# Mutating a nanobody against a DUF7674 domain

A lone tryptophan sits near the N terminus of this target, a DUF7674 domain-containing protein from the Terrabacteria group, in a loop leading into its helices. The binder is a nanobody. All structures and binding effects here are computed, and none has been measured.

Target sequence: MDWQEGDDTGSHTVYGDVFVPYLIDCVKQDRRSELSKAFGYIETMLRSGDAYAEEVMFFSVLESIAFTLSSKEGLCDMLGERSKEFLKEFL

Starting nanobody: QVQLQESGGGLVQPGGSLRLSCAASGSISSMNFLGWYRQDPGKGRELVALILSEDLILYAGSVKGRFTISRDNAKNTVYLEMSSLKPEDTAVYYCNAVRRVSGGGDYDFWGQGTQVTVSS

The two are predicted to dock like this:
């Protein structure tokens, strides 16, 4: 196990390597109940007051899924307010 | 500093069940991520299950419906209930906990791993 090489597991690794692929699969499979829960989690993190968590959510998660979300009707409407604001600036 | 120790691995026949436990030397209630990963020799580690929040738990597609992650904050223990085990589940299973630090960065804690072997 290579847990000691560089940054083993941290917020950007969990979100980028685990959460983002999960979200993309949920979009492709149209898993709206799971997406609703995940979008709620994203919004909670964006409102947390933790600048590191907010940065990771904006740039590692929302930016990574923006194009895929925009390809499906109605999914962007499920996002929370802070998430929608970010995507408007980006798309 | 939190130390994590896995137990409950072993040899099991296909279709069998095991429960893995991960005992923490400190509080797990403050952790931002709690999860199980697994690894074959010479390969990268793979997510098995991850608790992001009370309402958001992620599973690898290959284990969804067969494995269940849970936590007991009072005992500072994370569990992985594994059922319908397949030879493909053979791996070393690692418990992981991550706590975000105010001002950026993360504290990252790993167990030493426990071997699960599913032999036909």
């Amino acid at each position: 196990m290579d847990w000691q090489e560089g940054d083993d597991t941290g917020s950007h690794t969990v979100y980028g390597d685990v959460f983002v692929p999960y979200l993309i699969d949920c979009v492709k499979q149209d898993r709206r109940s799971e997406l609703s829960k995940a979008f709620g989690y994203i919004e909670t993190m964006l409102r947390s007051g933790d600048a590191y968590a907010e940065e990771v959510m904006f740039f590692s998660v929302l930016e990574s899924i923006a194009f895929t979300l925009s390809s499906k009707e109605g999914l962007c409407d499920m996002l929370g307010e802070r998430s929608k604001e970010f995507l408007k600036e980006f798309l | 500093q939190v130390q994590l120790q896995e137990s409950g691995g072993g040899l099991v026949q296909p279709g069998g069940s095991l429960r893995l436990s991960c005992a923490a030397s400190g509080s797990i209630s403050s952790m931002n991520f709690l999860g199980w990963y697994r690894q074959d020799p010479g390969k990268g580690r793979e997510l098995v299950a991850l608790i992001l929040s009370e309402d958001l738990i992620l599973y690898a597609g290959s284990v969804k419906g067969r494995f269940t992650i849970s936590r007991d904050n009072a005992k500072n223990t994370v569990y992985l209930e594994m059922s319908s085990l397949k030879p493909e589940d053979t791996a070393v299973y690692y418990c992981n906990a991550v706590r975000r630090v105010s001002g950026g960065g993360d504290y990252d804690f790993w167990g030493q791993g426990t071997q699960v072997t599913v032999s036909s």

Numbering runs sequentially along each chain, without an antibody scheme. Each mutant is built on and compared with the parent sequence, meaning the best design so far.

## V98N

V98N in the binder's CDR3 is predicted to strengthen binding. Valine rests against target T9 and G10, while asparagine only grazes S11. Binder L50 also loses target V18, and binder R100 loses its hydrogen bond to Y15 and its contact with Y52. These contacts don't explain the gain. V98N joins the parent sequence.

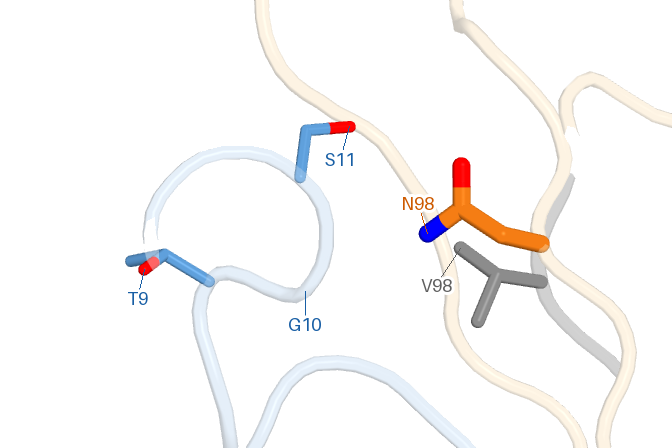
V98N beside target T9, G10 and S11, with the old side chain gray, the new one orange and target residues blue. In every panel, a dashed line is a polar contact in that particular model; the text goes by what most predictions agree on, which may be fewer bonds.

## F33Y+L56G

With F33Y+L56G, the binder is expected to bind far less readily. In the parent, CDR1's F33 lies against target S11, V14 and Y15, and CDR2's L56 against F19, Y22, A38 and Y41. The mutant cannot be placed reliably. Stripping a side chain from that hydrophobic patch is a plausible cause, but the added hydroxyl may also matter.

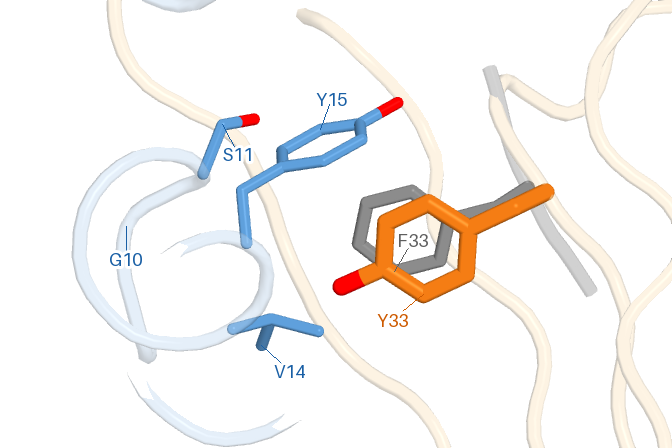
F33Y with target G10, S11, V14 and Y15.

## S53Y+L58I

Where S53Y+L58I is made, predicted affinity slips. Both CDR2 positions keep their partners: residue 53 still meets target Y41, and residue 58 still meets F19 and Y22, now adding V18. Binder R100 also regains target Y52. The extra contacts don't account for the decline, and neither mutation is kept.

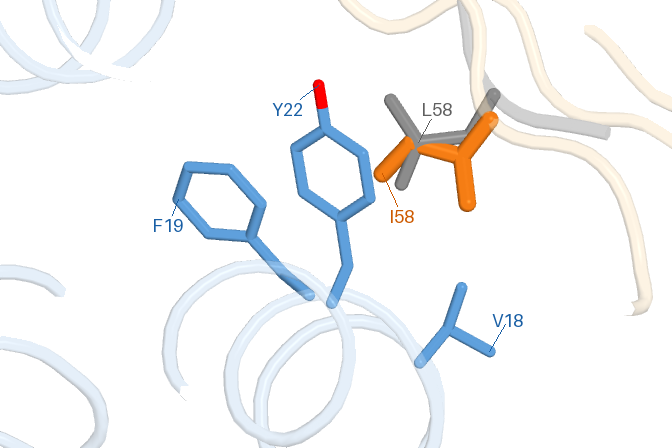
L58I with target V18, F19 and Y22.

## L52I+L56R

Relative to the parent sequence, L52I+L56R makes the modelled interaction much weaker. Binder L52 normally nestles against target Y15, F19 and Y41, sharing the last two with L56. The mutant has no dependable pose. A charged arginine probably suits this aromatic surface poorly, though isoleucine's different branching could contribute.

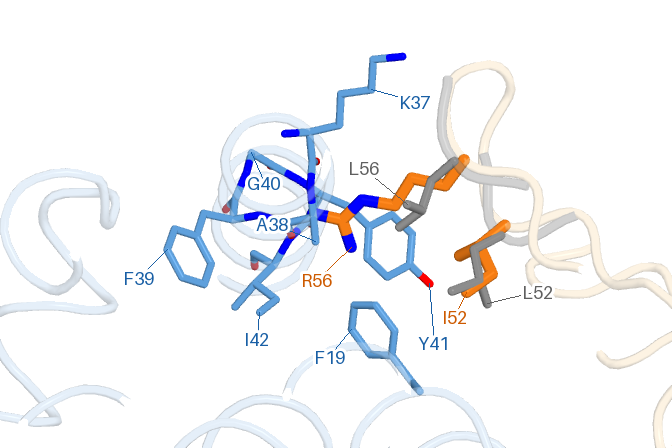
L52I+L56R overlaid on the parent pose, with target F19 and K37 through I42.

## L56G+D106F

Once L56G+D106F is made, the binder is predicted to grip far more loosely. Glycine again removes the leucine from the aromatic patch. In CDR3, D106 hydrogen-bonds to target S11, including its backbone, which a phenylalanine side chain cannot do. The resulting pose is too uncertain to read, and either loss could be responsible.

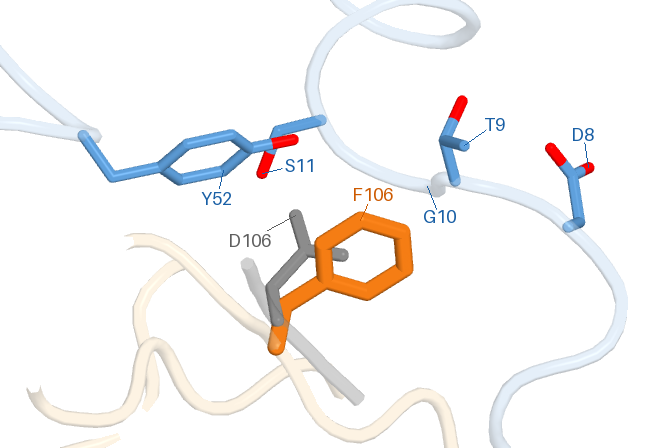
D106F overlaid on the parent pose, with target D8 through S11 and Y52.

## F33L+L50S

The F33L+L50S mutant's computed affinity is far lower than the parent's. Binder L33 keeps target V14 and Y15 but loses S11, and S50 gives up the contact that L50 makes with V14. Shrinking both side chains may leave this part of the target helix poorly covered.

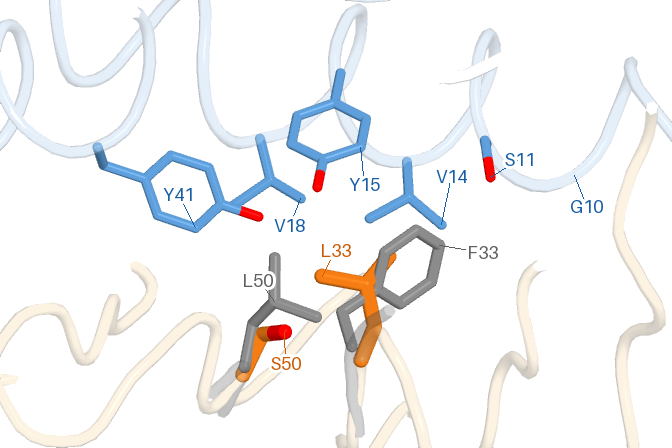
F33L+L50S with target G10, S11, V14, Y15, V18 and Y41.

## D108H+F109H

D108H+F109H in CDR3 weakens predicted binding. Binder D108 only skims target E5, G6 and G10, whereas H108 lies against T9 and G10 and hydrogen-bonds to their backbone. Residue 109 makes no lasting target contact in either form. The interface doesn't explain the loss, so F109 may matter within the nanobody itself.

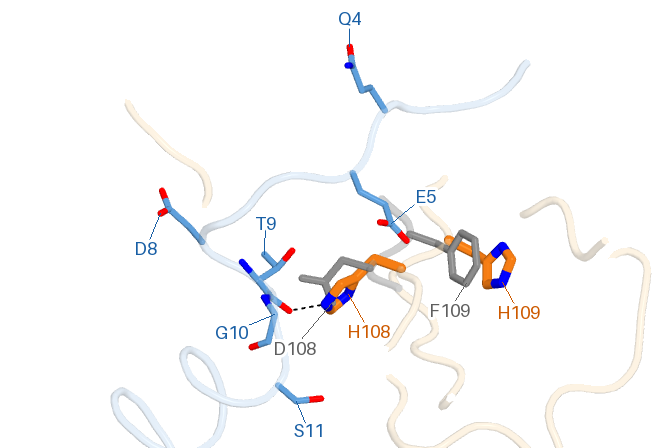
D108H+F109H with target Q4, E5 and D8 through S11.

## F33R+D55Y

Carrying F33R+D55Y, the binder is expected to bind much less readily. R33 hydrogen-bonds to target S11 and the T9 backbone and still touches V14, but loses Y15. Binder D106 also loses its bond to the S11 backbone, while residue 55 merely brushes target K37 either way. Arginine may be disturbing a better arrangement around S11, though it isn't tested alone.

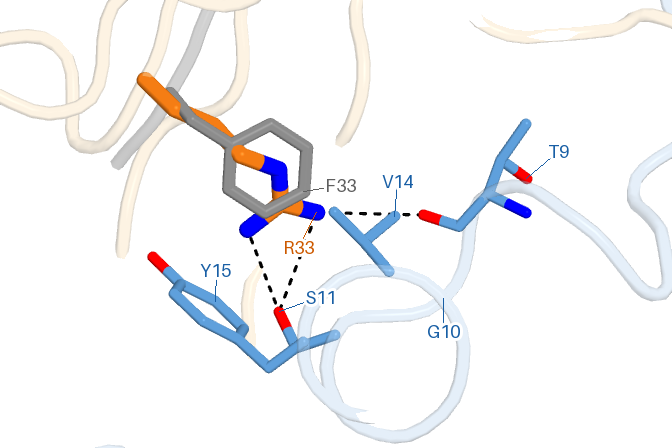
F33R with target T9, G10, S11, V14 and Y15.

## G104A

With G104A, modelled affinity is roughly preserved. This CDR3 glycine just grazes target Y52, and alanine makes no persistent contact, so little seems to depend on the position. The parent sequence keeps glycine.

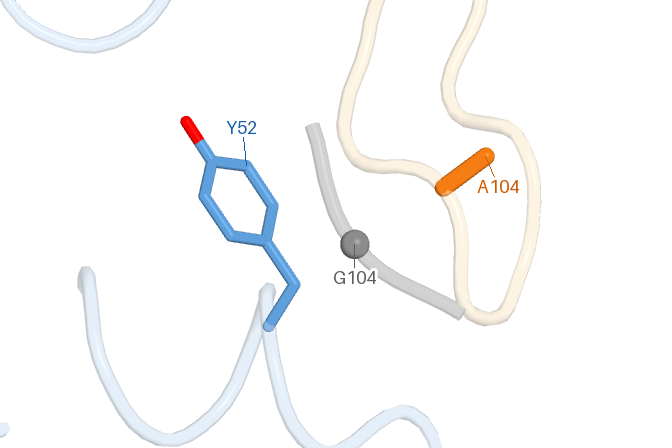
G104A with target Y52.

## Y107F

Relative to the parent, Y107F makes the predicted interaction neither noticeably stronger nor weaker. Neither ring at this CDR3 position steadily engages the target, so the hydroxyl appears dispensable in this pose. Tyrosine stays.

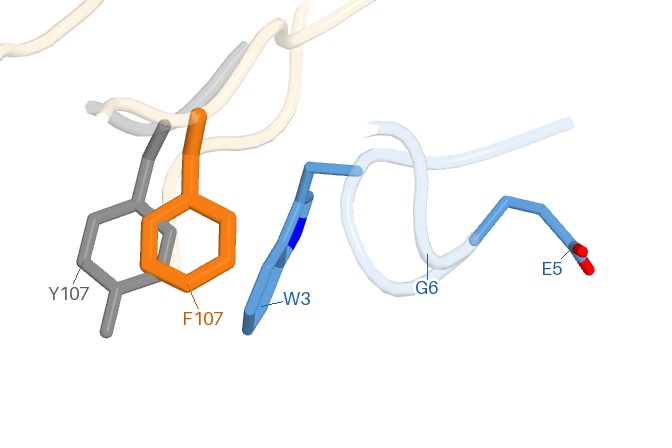
Y107F with target W3, E5 and G6.

## L52A

After L52A, the binder is expected to hold the target far more loosely. Leucine spans target Y15, F19 and Y41, but alanine reaches only Y41. The pose shifts, and binder L56 picks up target K37. This single mutation suggests that position 52 needs enough hydrophobic bulk to bridge the aromatic rings.

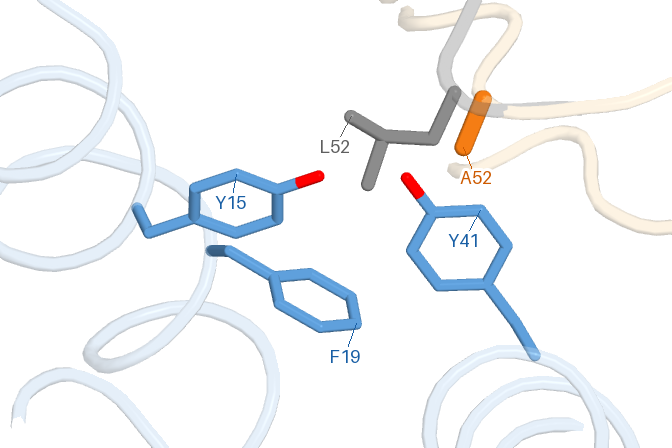
L52A with target Y15, F19 and Y41.

## N98T

The N98T mutant's predicted affinity is lower than the parent's. Asparagine's light touch on target S11 disappears, and threonine finds no stable partner. Both threonine and the original valine branch at the beta carbon, so asparagine may suit the local CDR3 backbone better.

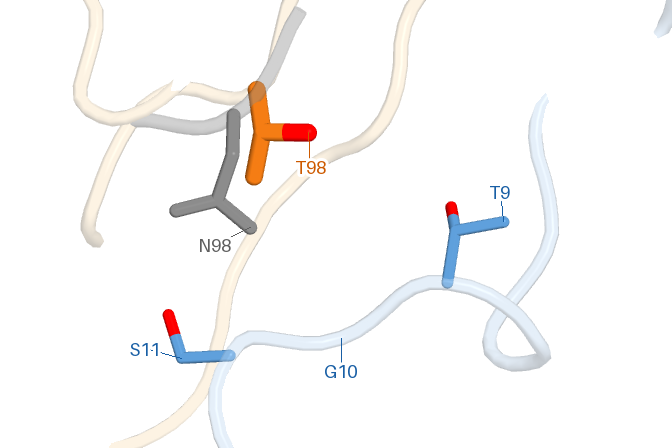
N98T with target T9, G10 and S11.

## L56E+L58Y

L56E+L58Y greatly weakens predicted binding. The binder's two leucines jointly cover target F19 and Y22, and the mutant has no trustworthy placement. Glutamate would be costly to bury there, and tyrosine may be too large. Glycine, arginine and glutamate at 56 all accompany large losses, though always alongside another mutation.

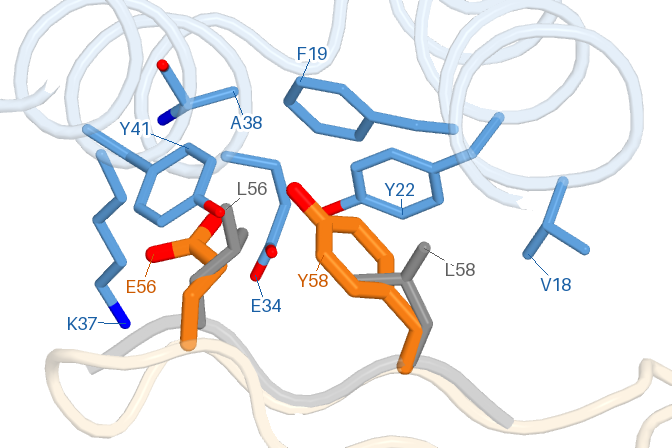
L56E+L58Y overlaid on the parent pose, with target V18, F19, Y22, E34, K37, A38 and Y41.

## L52K+D55Q

Given L52K+D55Q, the binder is predicted to bind far less readily. Lysine puts a charge where leucine meets target Y15, F19 and Y41, and glutamine replaces an aspartate that scarcely reaches target K37. No reliable pose emerges. Considering L52A, position 52 is the likelier cause.

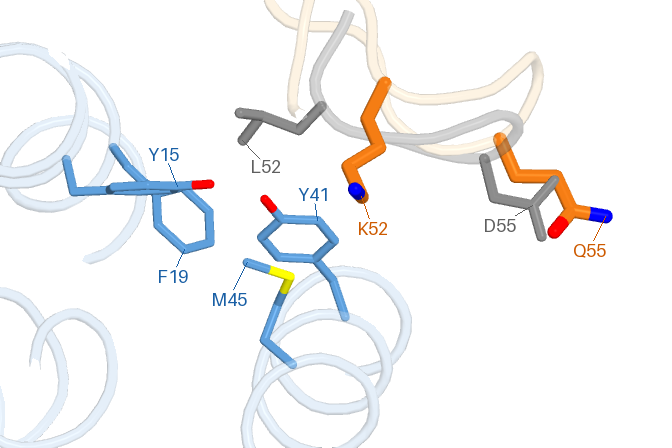
L52K+D55Q overlaid on the parent pose, with target Y15, F19, Y41 and M45.

## D106Y+D108S

Where D106Y+D108S is made, computed affinity falls sharply. Binder Y106 leans against target S11 and Y52 but lacks aspartate's hydrogen bonds to S11. S108 gains a main-chain hydrogen bond with target G6, and binder R100 regains Y52. These additions apparently cannot replace the polar anchor, a reading that also fits the D106F-containing mutant.

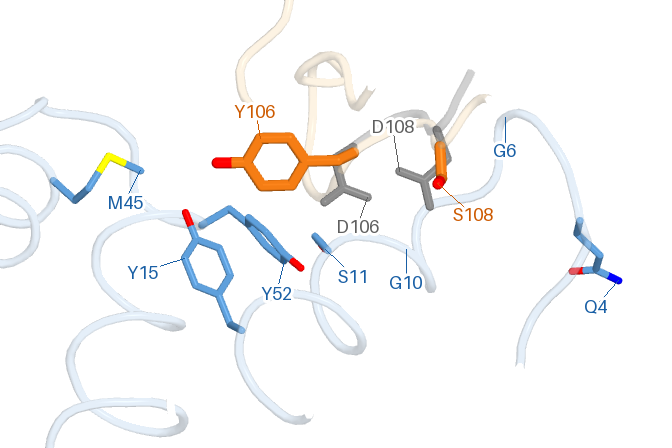
D106Y+D108S with target Q4, G6, G10, S11, Y15, M45 and Y52.

## L50W

Relative to the parent, L50W makes the predicted interaction far weaker. Leucine contacts target V14, while tryptophan spreads across V14, Y15, V18 and F19. Binder D106 gains target G10, but binder S53 loses Y41. The large ring may wedge CDR2 away from its seat. Taken with the L50S-containing mutant, this suggests a preference for a medium-sized hydrophobic residue.

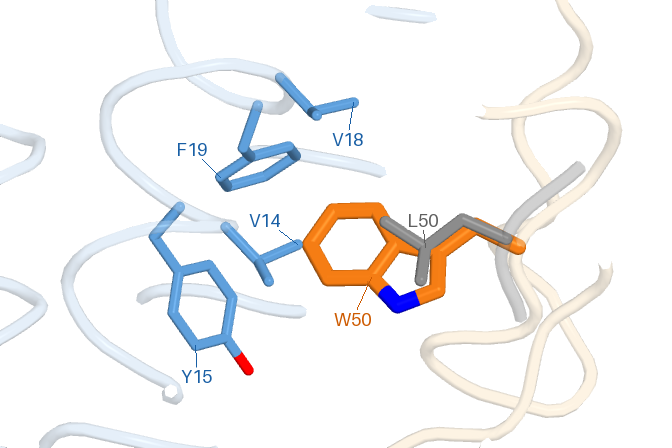
L50W with target V14, Y15, V18 and F19.

## F33L+D108L

Once F33L+D108L is made, the binder is predicted to grip more tightly. L33 keeps phenylalanine's partners, target S11, V14 and Y15, while L108 settles against W3 and G10. The pose shifts: binder framework residue Y37 meets target M1 and W3, and binder R45 forms a main-chain hydrogen bond with M1. Binder K64 also loses an unfavorable approach to the like-charged target R31.

Replacing an acid near an acidic loop with a hydrophobic partner for W3 plausibly helps, but neither mutation is isolated. The result does show that L33 can be accommodated, casting suspicion on L50S in the earlier pairing. Both mutations join the parent sequence.

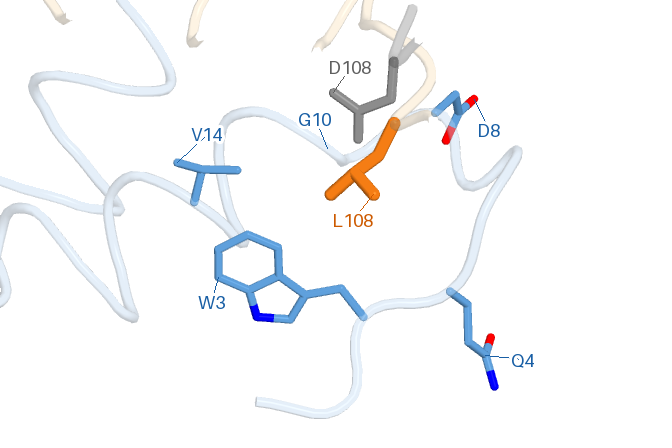
D108L with target W3, Q4, D8, G10 and V14.

## L58G

The L58G mutant's modelled affinity is far below that of the new parent. Binder L58 covers target F19 and Y22, and without its side chain the complex cannot be confidently placed. Lost hydrophobic contact, perhaps with added backbone flexibility, is the likely reason. Leucine stays.

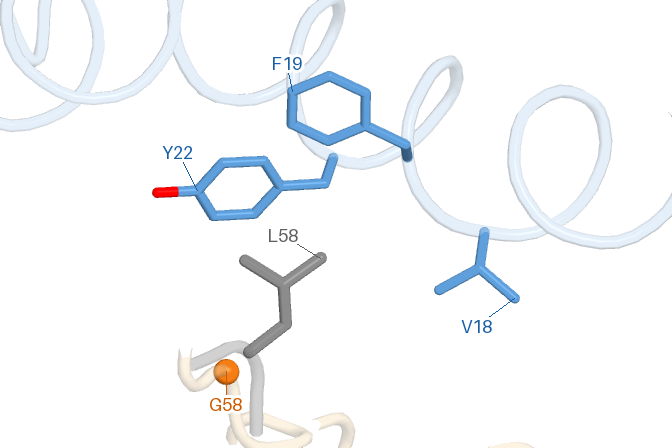
L58G overlaid on the parent pose, with target V18, F19 and Y22.

## What this target wants

The best design is F33L+V98N+D108L, with a confidently modelled interface and predicted binding far better than the start's.

Final nanobody: QVQLQESGGGLVQPGGSLRLSCAASGSISSMNLLGWYRQDPGKGRELVALILSEDLILYAGSVKGRFTISRDNAKNTVYLEMSSLKPEDTAVYYCNANRRVSGGGDYLFWGQGTQVTVSS

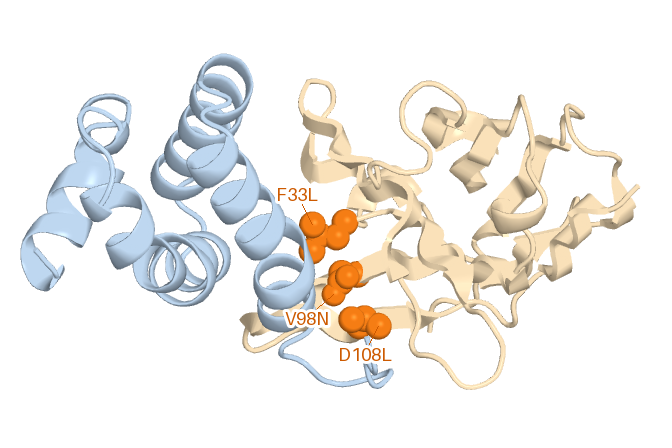
The final complex, with the target pale blue, the binder pale orange and side chains that differ from the start as orange spheres.

On the target helices, the predictions favor leucines at binder positions 50, 52, 56 and 58, covering target V14, Y15, V18, F19, Y22, A38 and Y41. Single mutants give the clearest evidence for 50, 52 and 58. Binder position 33 accommodates phenylalanine or leucine against target S11, V14 and Y15.

Near the target's N-terminal loop, they favor aspartate at binder 106, which in the final model hydrogen-bonds to target S11, Y52 and the nearby backbone. Binder R100 adds a salt bridge to target D50, and asparagine is preferred at 98. Target W3 is met by binder Y37, N96, L108 and W110, with leucine at 108 favored in combination with L33.

The predictions argue against charges or very small residues on the aromatic patch, tryptophan at binder 50, and aromatic replacements for D106. Extra contacts alone are a poor guide, since several mutants gain them while losing predicted affinity.